Client: My target is a YozE SAM-like domain-containing protein from Cytophagales: MNFSSVSEAFDWWLKNEYPNLPADLKKGKPVSAWRDYTHGGGVSEKRMKEILIEFGKFKIQTTITREP

The starting nanobody, numbered sequentially, is: QVQLVESGGGSVQAGGSLRLSCVASGDIDSNWVLGWFRQAPGKEREGVAALFPVFPYPYYADSVKGRFTVSLDNAKNTVYLQMNSLKPEDTALYYCAASRTLNIFRNYRSPSVYWGQGTQVTVSA

Here is the predicted structure of the unmutated complex.
Amino acid sequence: MNFSSVSEAFDWWLKNEYPNLPADLKKGKPVSAWRDYTHGGGVSEKRMKEILIEFGKFKIQTTITREP
Amino acid sequence: QVQLVESGGGSVQAGGSLRLSCVASGDIDSNWVLGWFRQAPGKEREGVAALFPVFPYPYYADSVKGRFTVSLDNAKNTVYLQMNSLKPEDTALYYCAASRTLNIFRNYRSPSVYWGQGTQVTVSA
């Protein structure tokens, strides 16, 4: 499963996988990121990556392409 | 394509109540955020209330908490905003909004957010 951006993956993870986390893992980083993302000050790309890697089992790769 | 049609606006005296409705149609499902924004003349559009998929509690702006209730009738694809104890400060054009992404309150200017035409609410002192 591939995503075109970190933000797209993070939104997907919150909808599809975050609800399945054990309650004790939801406390702290995941729940504060949920609040910040949905109705808080937002979540930085760095913080999204950290959460996706630690809690979401994501492998994040960057590709940079220059147009001809 | 998603279409949103609001209704239920009008004029009331302070302390009164109104119920807004928004019928959603098109390519939309239960994984979308549905919510209400409002815009008073000369002010920025602001979030009022929202229903998020996978989260059991609706969101409310502090200014309306305890007075407004958002709800959804899945069978009718209709989201409601029950507005009680209305104040003159609640006077605004009220918009129904829908988004595939959870960050609707920060991302509302995006063309991926769908809007209704708005319904006017006027609260006189």

Consultant: All structures and effects here are model predictions, untested by experiment.

Client: In the binder, V54 touches target K15 and P19, R100's backbone hydrogen-bonds to K15, and L102 lies against target D11, L14, K15 and Y37. If I introduce V to I at position 54, R to I at 100 and L to R at 102, does binding go down?

Consultant: Yes, predicted binding drops sharply, with no reliable pose. Arginine may suit leucine's partly greasy site poorly, though the substitutions can't be separated.

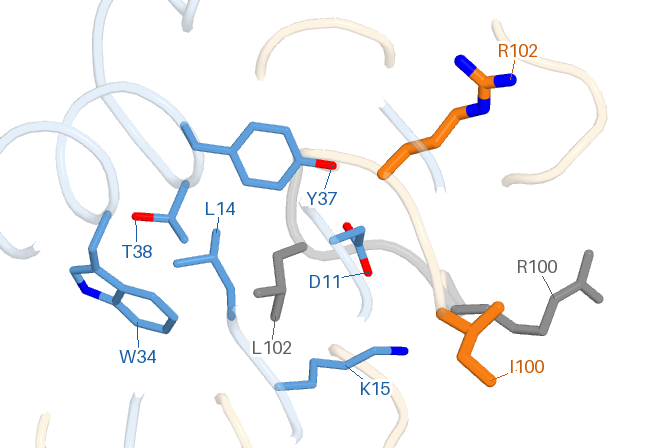
L102R and R100I, overlaid on the parent's pose near target D11, L14, K15 and Y37, with old side chains gray, new ones orange and the target blue. These views use one predicted model apiece and draw its polar contacts as dashes; the discussion ignores those that don't recur across predictions.

Client: Binder T101 touches target D11. Will the target be bound less tightly after T to D at position 101, plus V to I at 54?

Consultant: Yes, far less tightly in the model, which cannot place the binder confidently. Repulsion from target D11 is plausible, but I54 could also contribute.

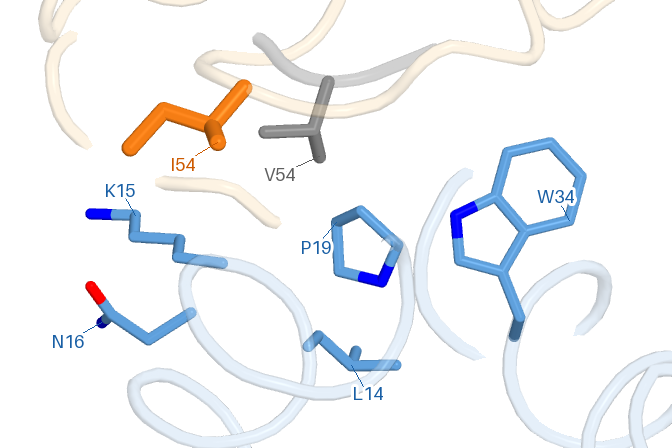
V54I beside target K15 and P19.

Client: Binder F55 rests on target W34. Does a variant with F to Y at position 55 and T to R at 101 bind more tightly than the parent sequence?

Consultant: Yes, more tightly by prediction, so it becomes the parent sequence. Y55 hydrogen-bonds to target W34 and the L14 backbone, and touches Y18. R101 hydrogen-bonds to target S7 and lies against E8 and D11. The added hydroxyl and a positive charge beside acids may both help, although binder F105 loses target H39.

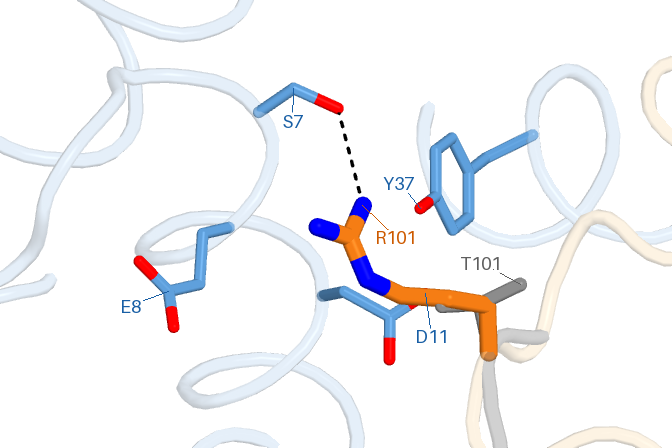
T101R with target S7, E8 and D11.

Client: F105 now only grazes target T38. If I introduce F to Y at position 105, Y to F at 55 and L to F at 102, does binding go down?

Consultant: Yes, it is predicted to plunge, leaving no dependable pose. Position 55 loses its hydroxyl, and a ring may crowd the site at 102.

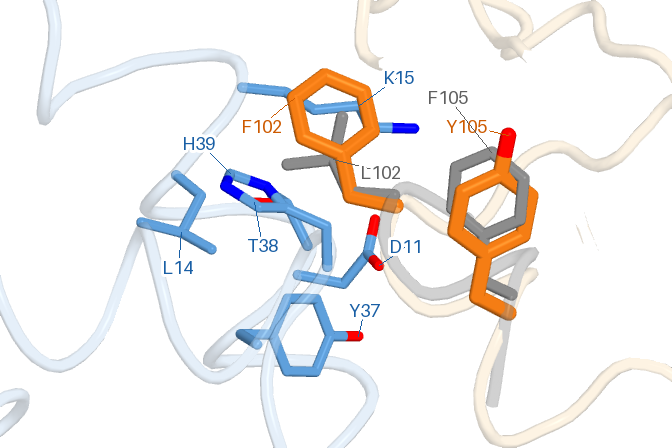
L102F and F105Y near target L14, Y37, T38 and H39.

Client: Binder F52 contacts target T38. Will the target be bound less tightly after F to D at position 52, V to I at 54, R to N at 101 and F to V at 105?

Consultant: Yes, much less tightly in the model, with placement uncertain. Losing the ring at 52 or the charge at 101 could be responsible.

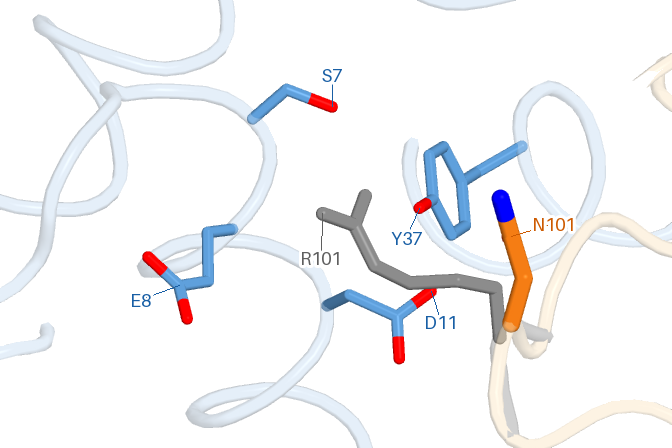
R101N, overlaid on the parent's pose near target S7, E8 and D11.

Client: Binder Y108 has no stable target contact. With Y to P at position 108 and F to L at 105, is binding tighter than the parent sequence's?

Consultant: No, about as tight by prediction, so the parent sequence stays. L105 brushes target T38 and H39, while P108 makes no lasting contact. Neither position seems to contribute much here.

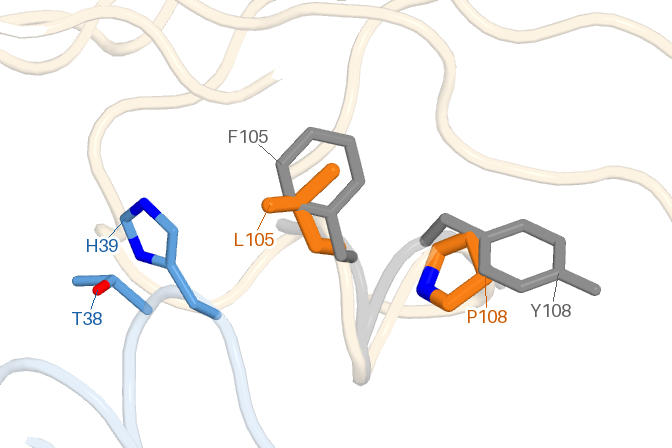
F105L and Y108P, with target T38 and H39.

Client: If I introduce Y to F at position 55, which hydrogen-bonds to target L14 and W34, and F to G at 105, does binding go down?

Consultant: Yes, predicted binding drops and the pose becomes doubtful. Phenylalanine cannot make those bonds, and glycine may loosen the CDR3 loop.

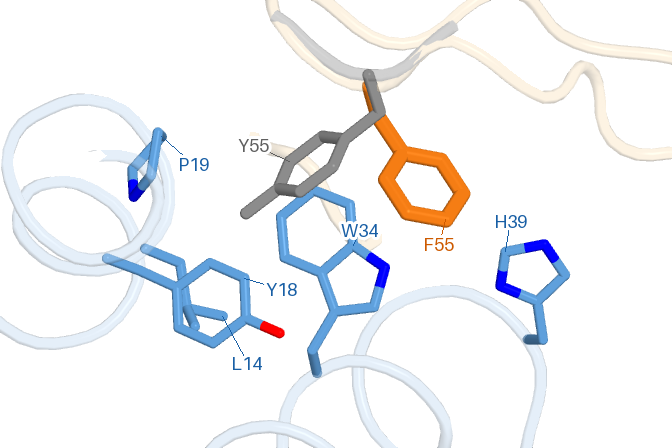
Y55F near target L14, Y18 and W34.

Client: Binder N103, like L102, touches target Y37. Will the target be bound less tightly after L to Q at position 102 and N to F at 103?

Consultant: Yes, far less tightly by prediction, without a convincing pose. Polar glutamine may replace leucine's hydrophobic packing poorly, though F103 could matter too.

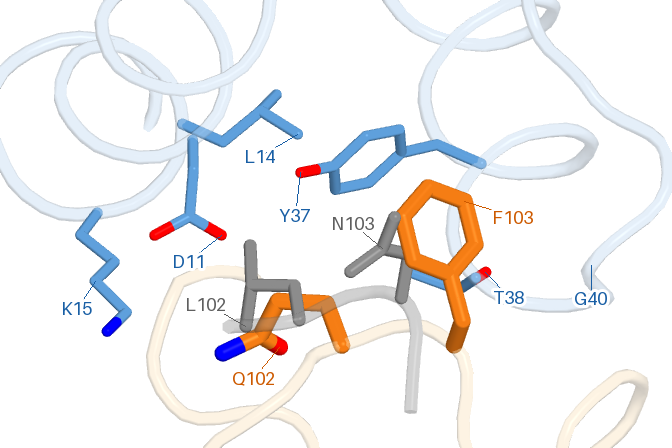
L102Q and N103F near target D11, L14 and Y37.

Client: Along that same stretch, does a variant with R to Y at position 101, L to Y at 102 and N to A at 103 bind more tightly than the parent sequence?

Consultant: No, predicted binding is far weaker, and no clear arrangement emerges. Two bulky rings may fit badly, and the charge facing the target's acids is gone.

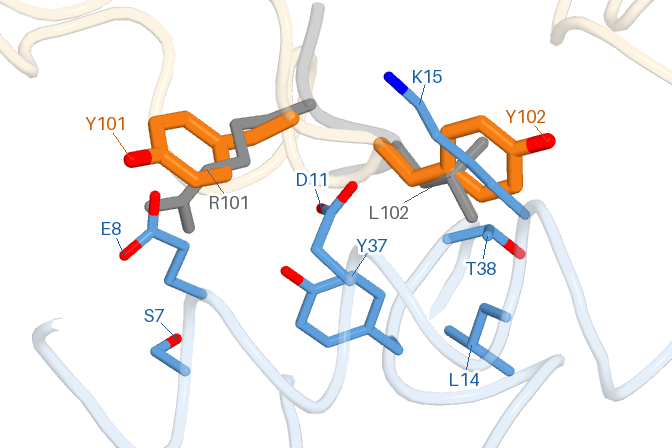
L102Y and R101Y near target E8, D11, L14 and Y37.

Client: If I introduce F to M at position 52 and Y to D at 55, which contact target T38 and W34 respectively, does binding go down?

Consultant: Yes, steeply in the model, with no trustworthy pose. Both rings disappear, and aspartate probably suits the target's aromatic Y18 and W34 poorly.

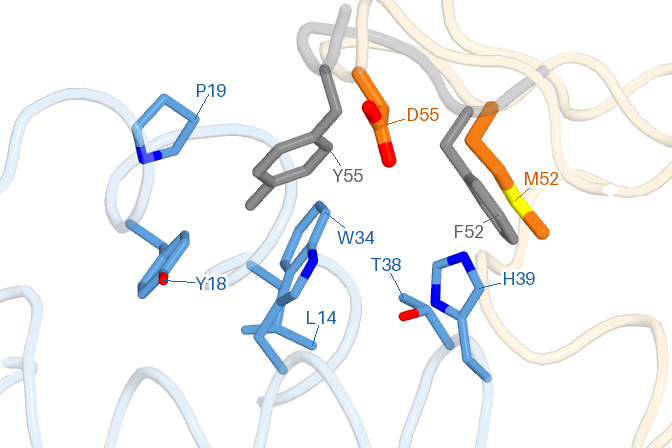
Y55D and F52M near target Y18, W34 and T38.

Client: Binder Y59 leans on target H39. Will the target be bound less tightly after Y to V at position 59, Y to K at 55 and R to L at 100?

Consultant: Yes, much less tightly by prediction, and the docking is unresolved. Lost aromatic packing is again a possible cause.

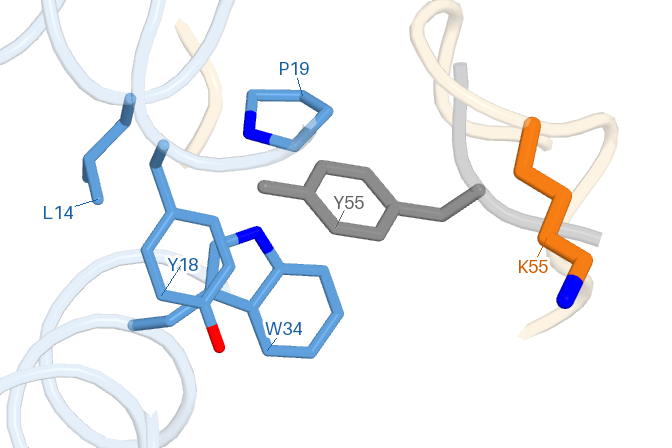
Y55K, overlaid on the parent's pose near target L14, Y18 and W34.

Client: Binder R106 hydrogen-bonds to the target's G41 backbone. Do R to Y at position 106, Y to S at 55, R to K at 101 and L to I at 102 give tighter binding than the parent sequence?

Consultant: No, far weaker in the model, with no settled pose. Lysine keeps the charge and isoleucine the greasiness, but their shapes differ, and the other substitutions could be to blame.

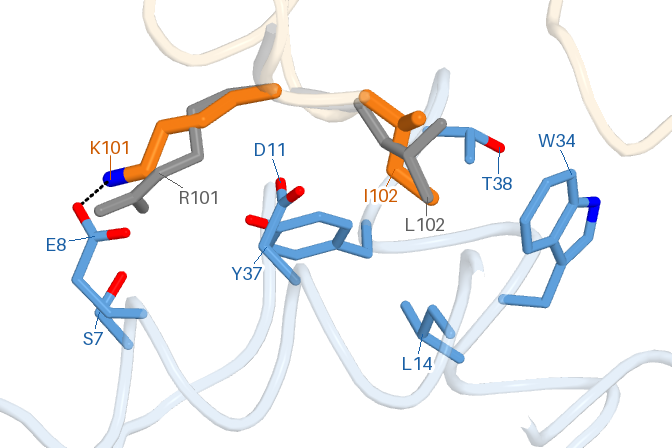
L102I and R101K near target S7, D11, L14 and Y37.

Client: If I introduce Y to P at position 55, N to Y at 103 and R to S at 106, where the parent touches target W34, Y37 and G41, does binding go down?

Consultant: Yes, predicted binding drops. Y103 still touches target Y37 and S106 hydrogen-bonds to its backbone, but P55 has no lasting contact. Binder Y57 reaches target W34, apparently without making up the loss.

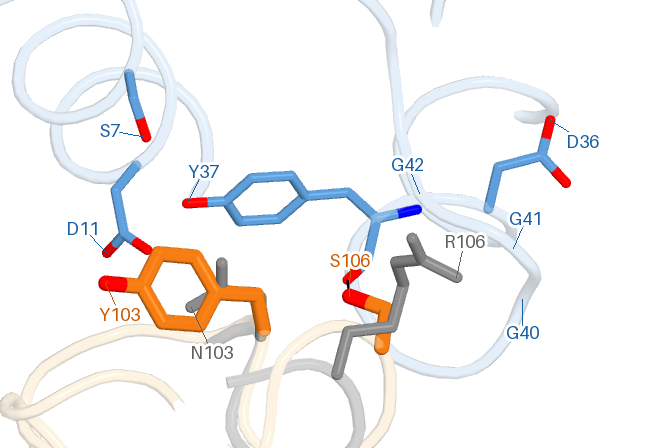
R106S and N103Y near target Y37, G41 and G42.

Client: Binder W32 and Y57 lack stable target contacts. Will the target be bound less tightly after W to S at position 32, Y to D at 57 and N to D at 103?

Consultant: No, more tightly by prediction, giving a new parent sequence. S32 and D57 make no lasting contact, and D103 stays on target Y37, close to the like-charged D11. Binder R101 leaves target E8 but gains a salt bridge with D11 and a hydrogen bond to Y37, while binder F52 reaches target W34. The benefit may be indirect, and its source is unclear.

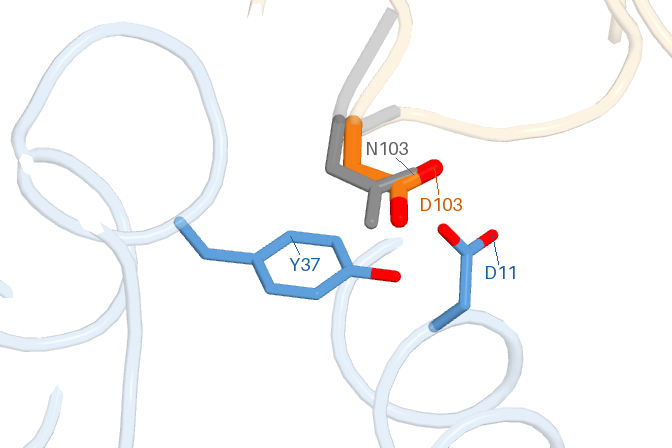
N103D beside target D11 and Y37.

Client: In this parent, F105 touches target H39. Do F to L at position 105 and Y to P at 108 now give tighter binding?

Consultant: No, predicted binding is weaker. L105 only skims target T38, and P108 remains out of contact. Binder F52 and L102 lose target W34, which may outweigh small gains elsewhere. A previously neutral pair can thus hurt in another background.

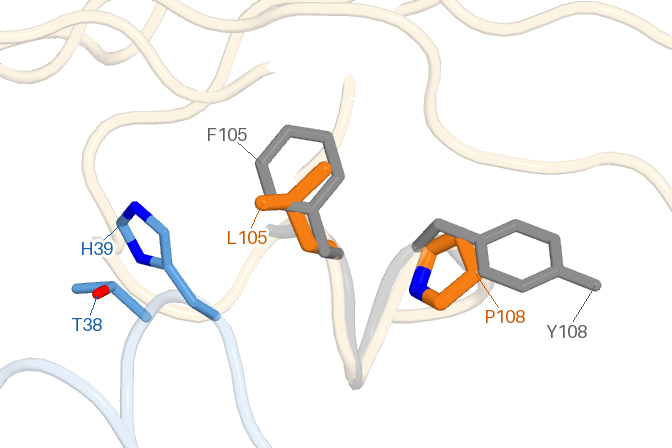
F105L and Y108P, with target T38 and H39.

Client: Binder F52 touches target W34 and T38, while P58 and P111 have no stable contacts. If I introduce F to W at position 52, P to T at 58, F to L at 105 and P to D at 111, does binding go down?

Consultant: No, predicted binding goes up, making this the parent sequence. W52 spans target W34, T38 and H39, and T58's backbone hydrogen-bonds to H39. L105 and D111 contribute little or no contact. Binder D29 and N31 now engage target K15, and binder D57 hydrogen-bonds to target W34. The larger ring and a backbone freed from proline may both help.

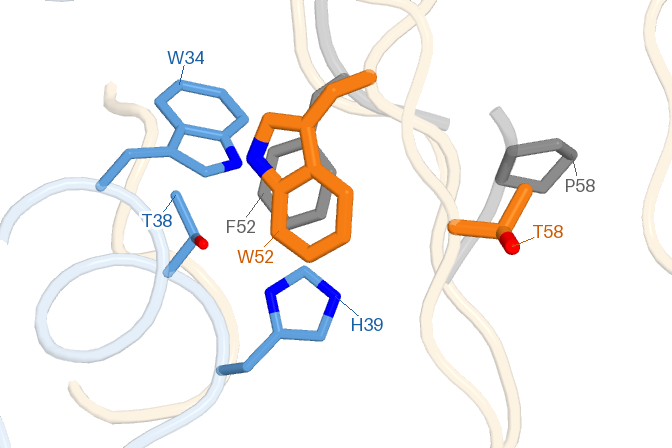
F52W and P58T with target W34, T38 and H39.

Client: Will the target be bound less tightly after W to V at position 52, D to G at 103, beside target Y37, and L to F at 105?

Consultant: Yes, far less tightly in the model, with no credible pose. Valine probably cannot cover tryptophan's footprint, and glycine may unsettle the loop.

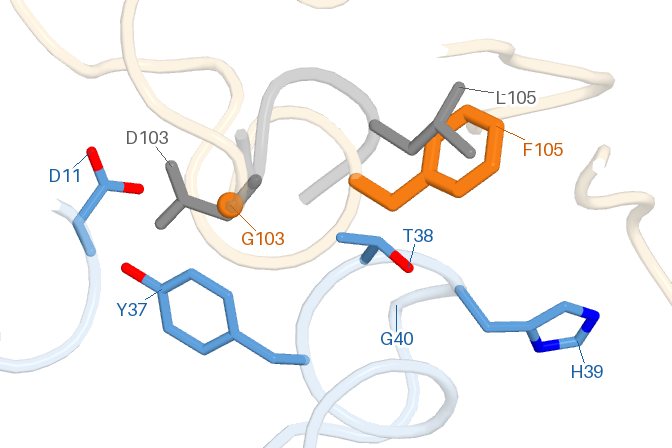
D103G and L105F near target D11, Y37, T38 and H39.

Client: Which design is best overall, and what does this target want?

Consultant: The round 16 design, which also carries the substitutions from rounds 3 and 14. It is predicted to bind far better than the start, with moderate confidence in its interface: QVQLVESGGGSVQAGGSLRLSCVASGDIDSNSVLGWFRQAPGKEREGVAALWPVYPDTYYADSVKGRFTVSLDNAKNTVYLQMNSLKPEDTALYYCAASRRLDILRNYRSDSVYWGQGTQVTVSA

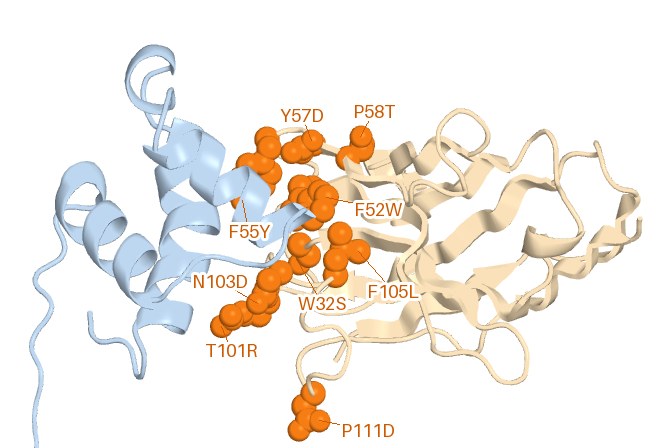
The final complex, with the target pale blue, the binder pale orange and side chains differing from the start as orange spheres.

The predictions favor a large aromatic at binder position 52 over target W34, T38 and H39, and tyrosine at 55 packing on target Y18 and W34 while hydrogen-bonding to the L14 backbone. They favor arginine at 101 paired with target D11, and leucine at 102 against target L14, W34 and Y37. Binder D29 and D57 complement target K15 and R35, while binder Y59 and R106 cover target H39 and G41.

They disfavor shrinking 52, replacing Y55, R101 or L102, and perhaps isoleucine at 54. Every substitution came with others, so these individual preferences remain inferences.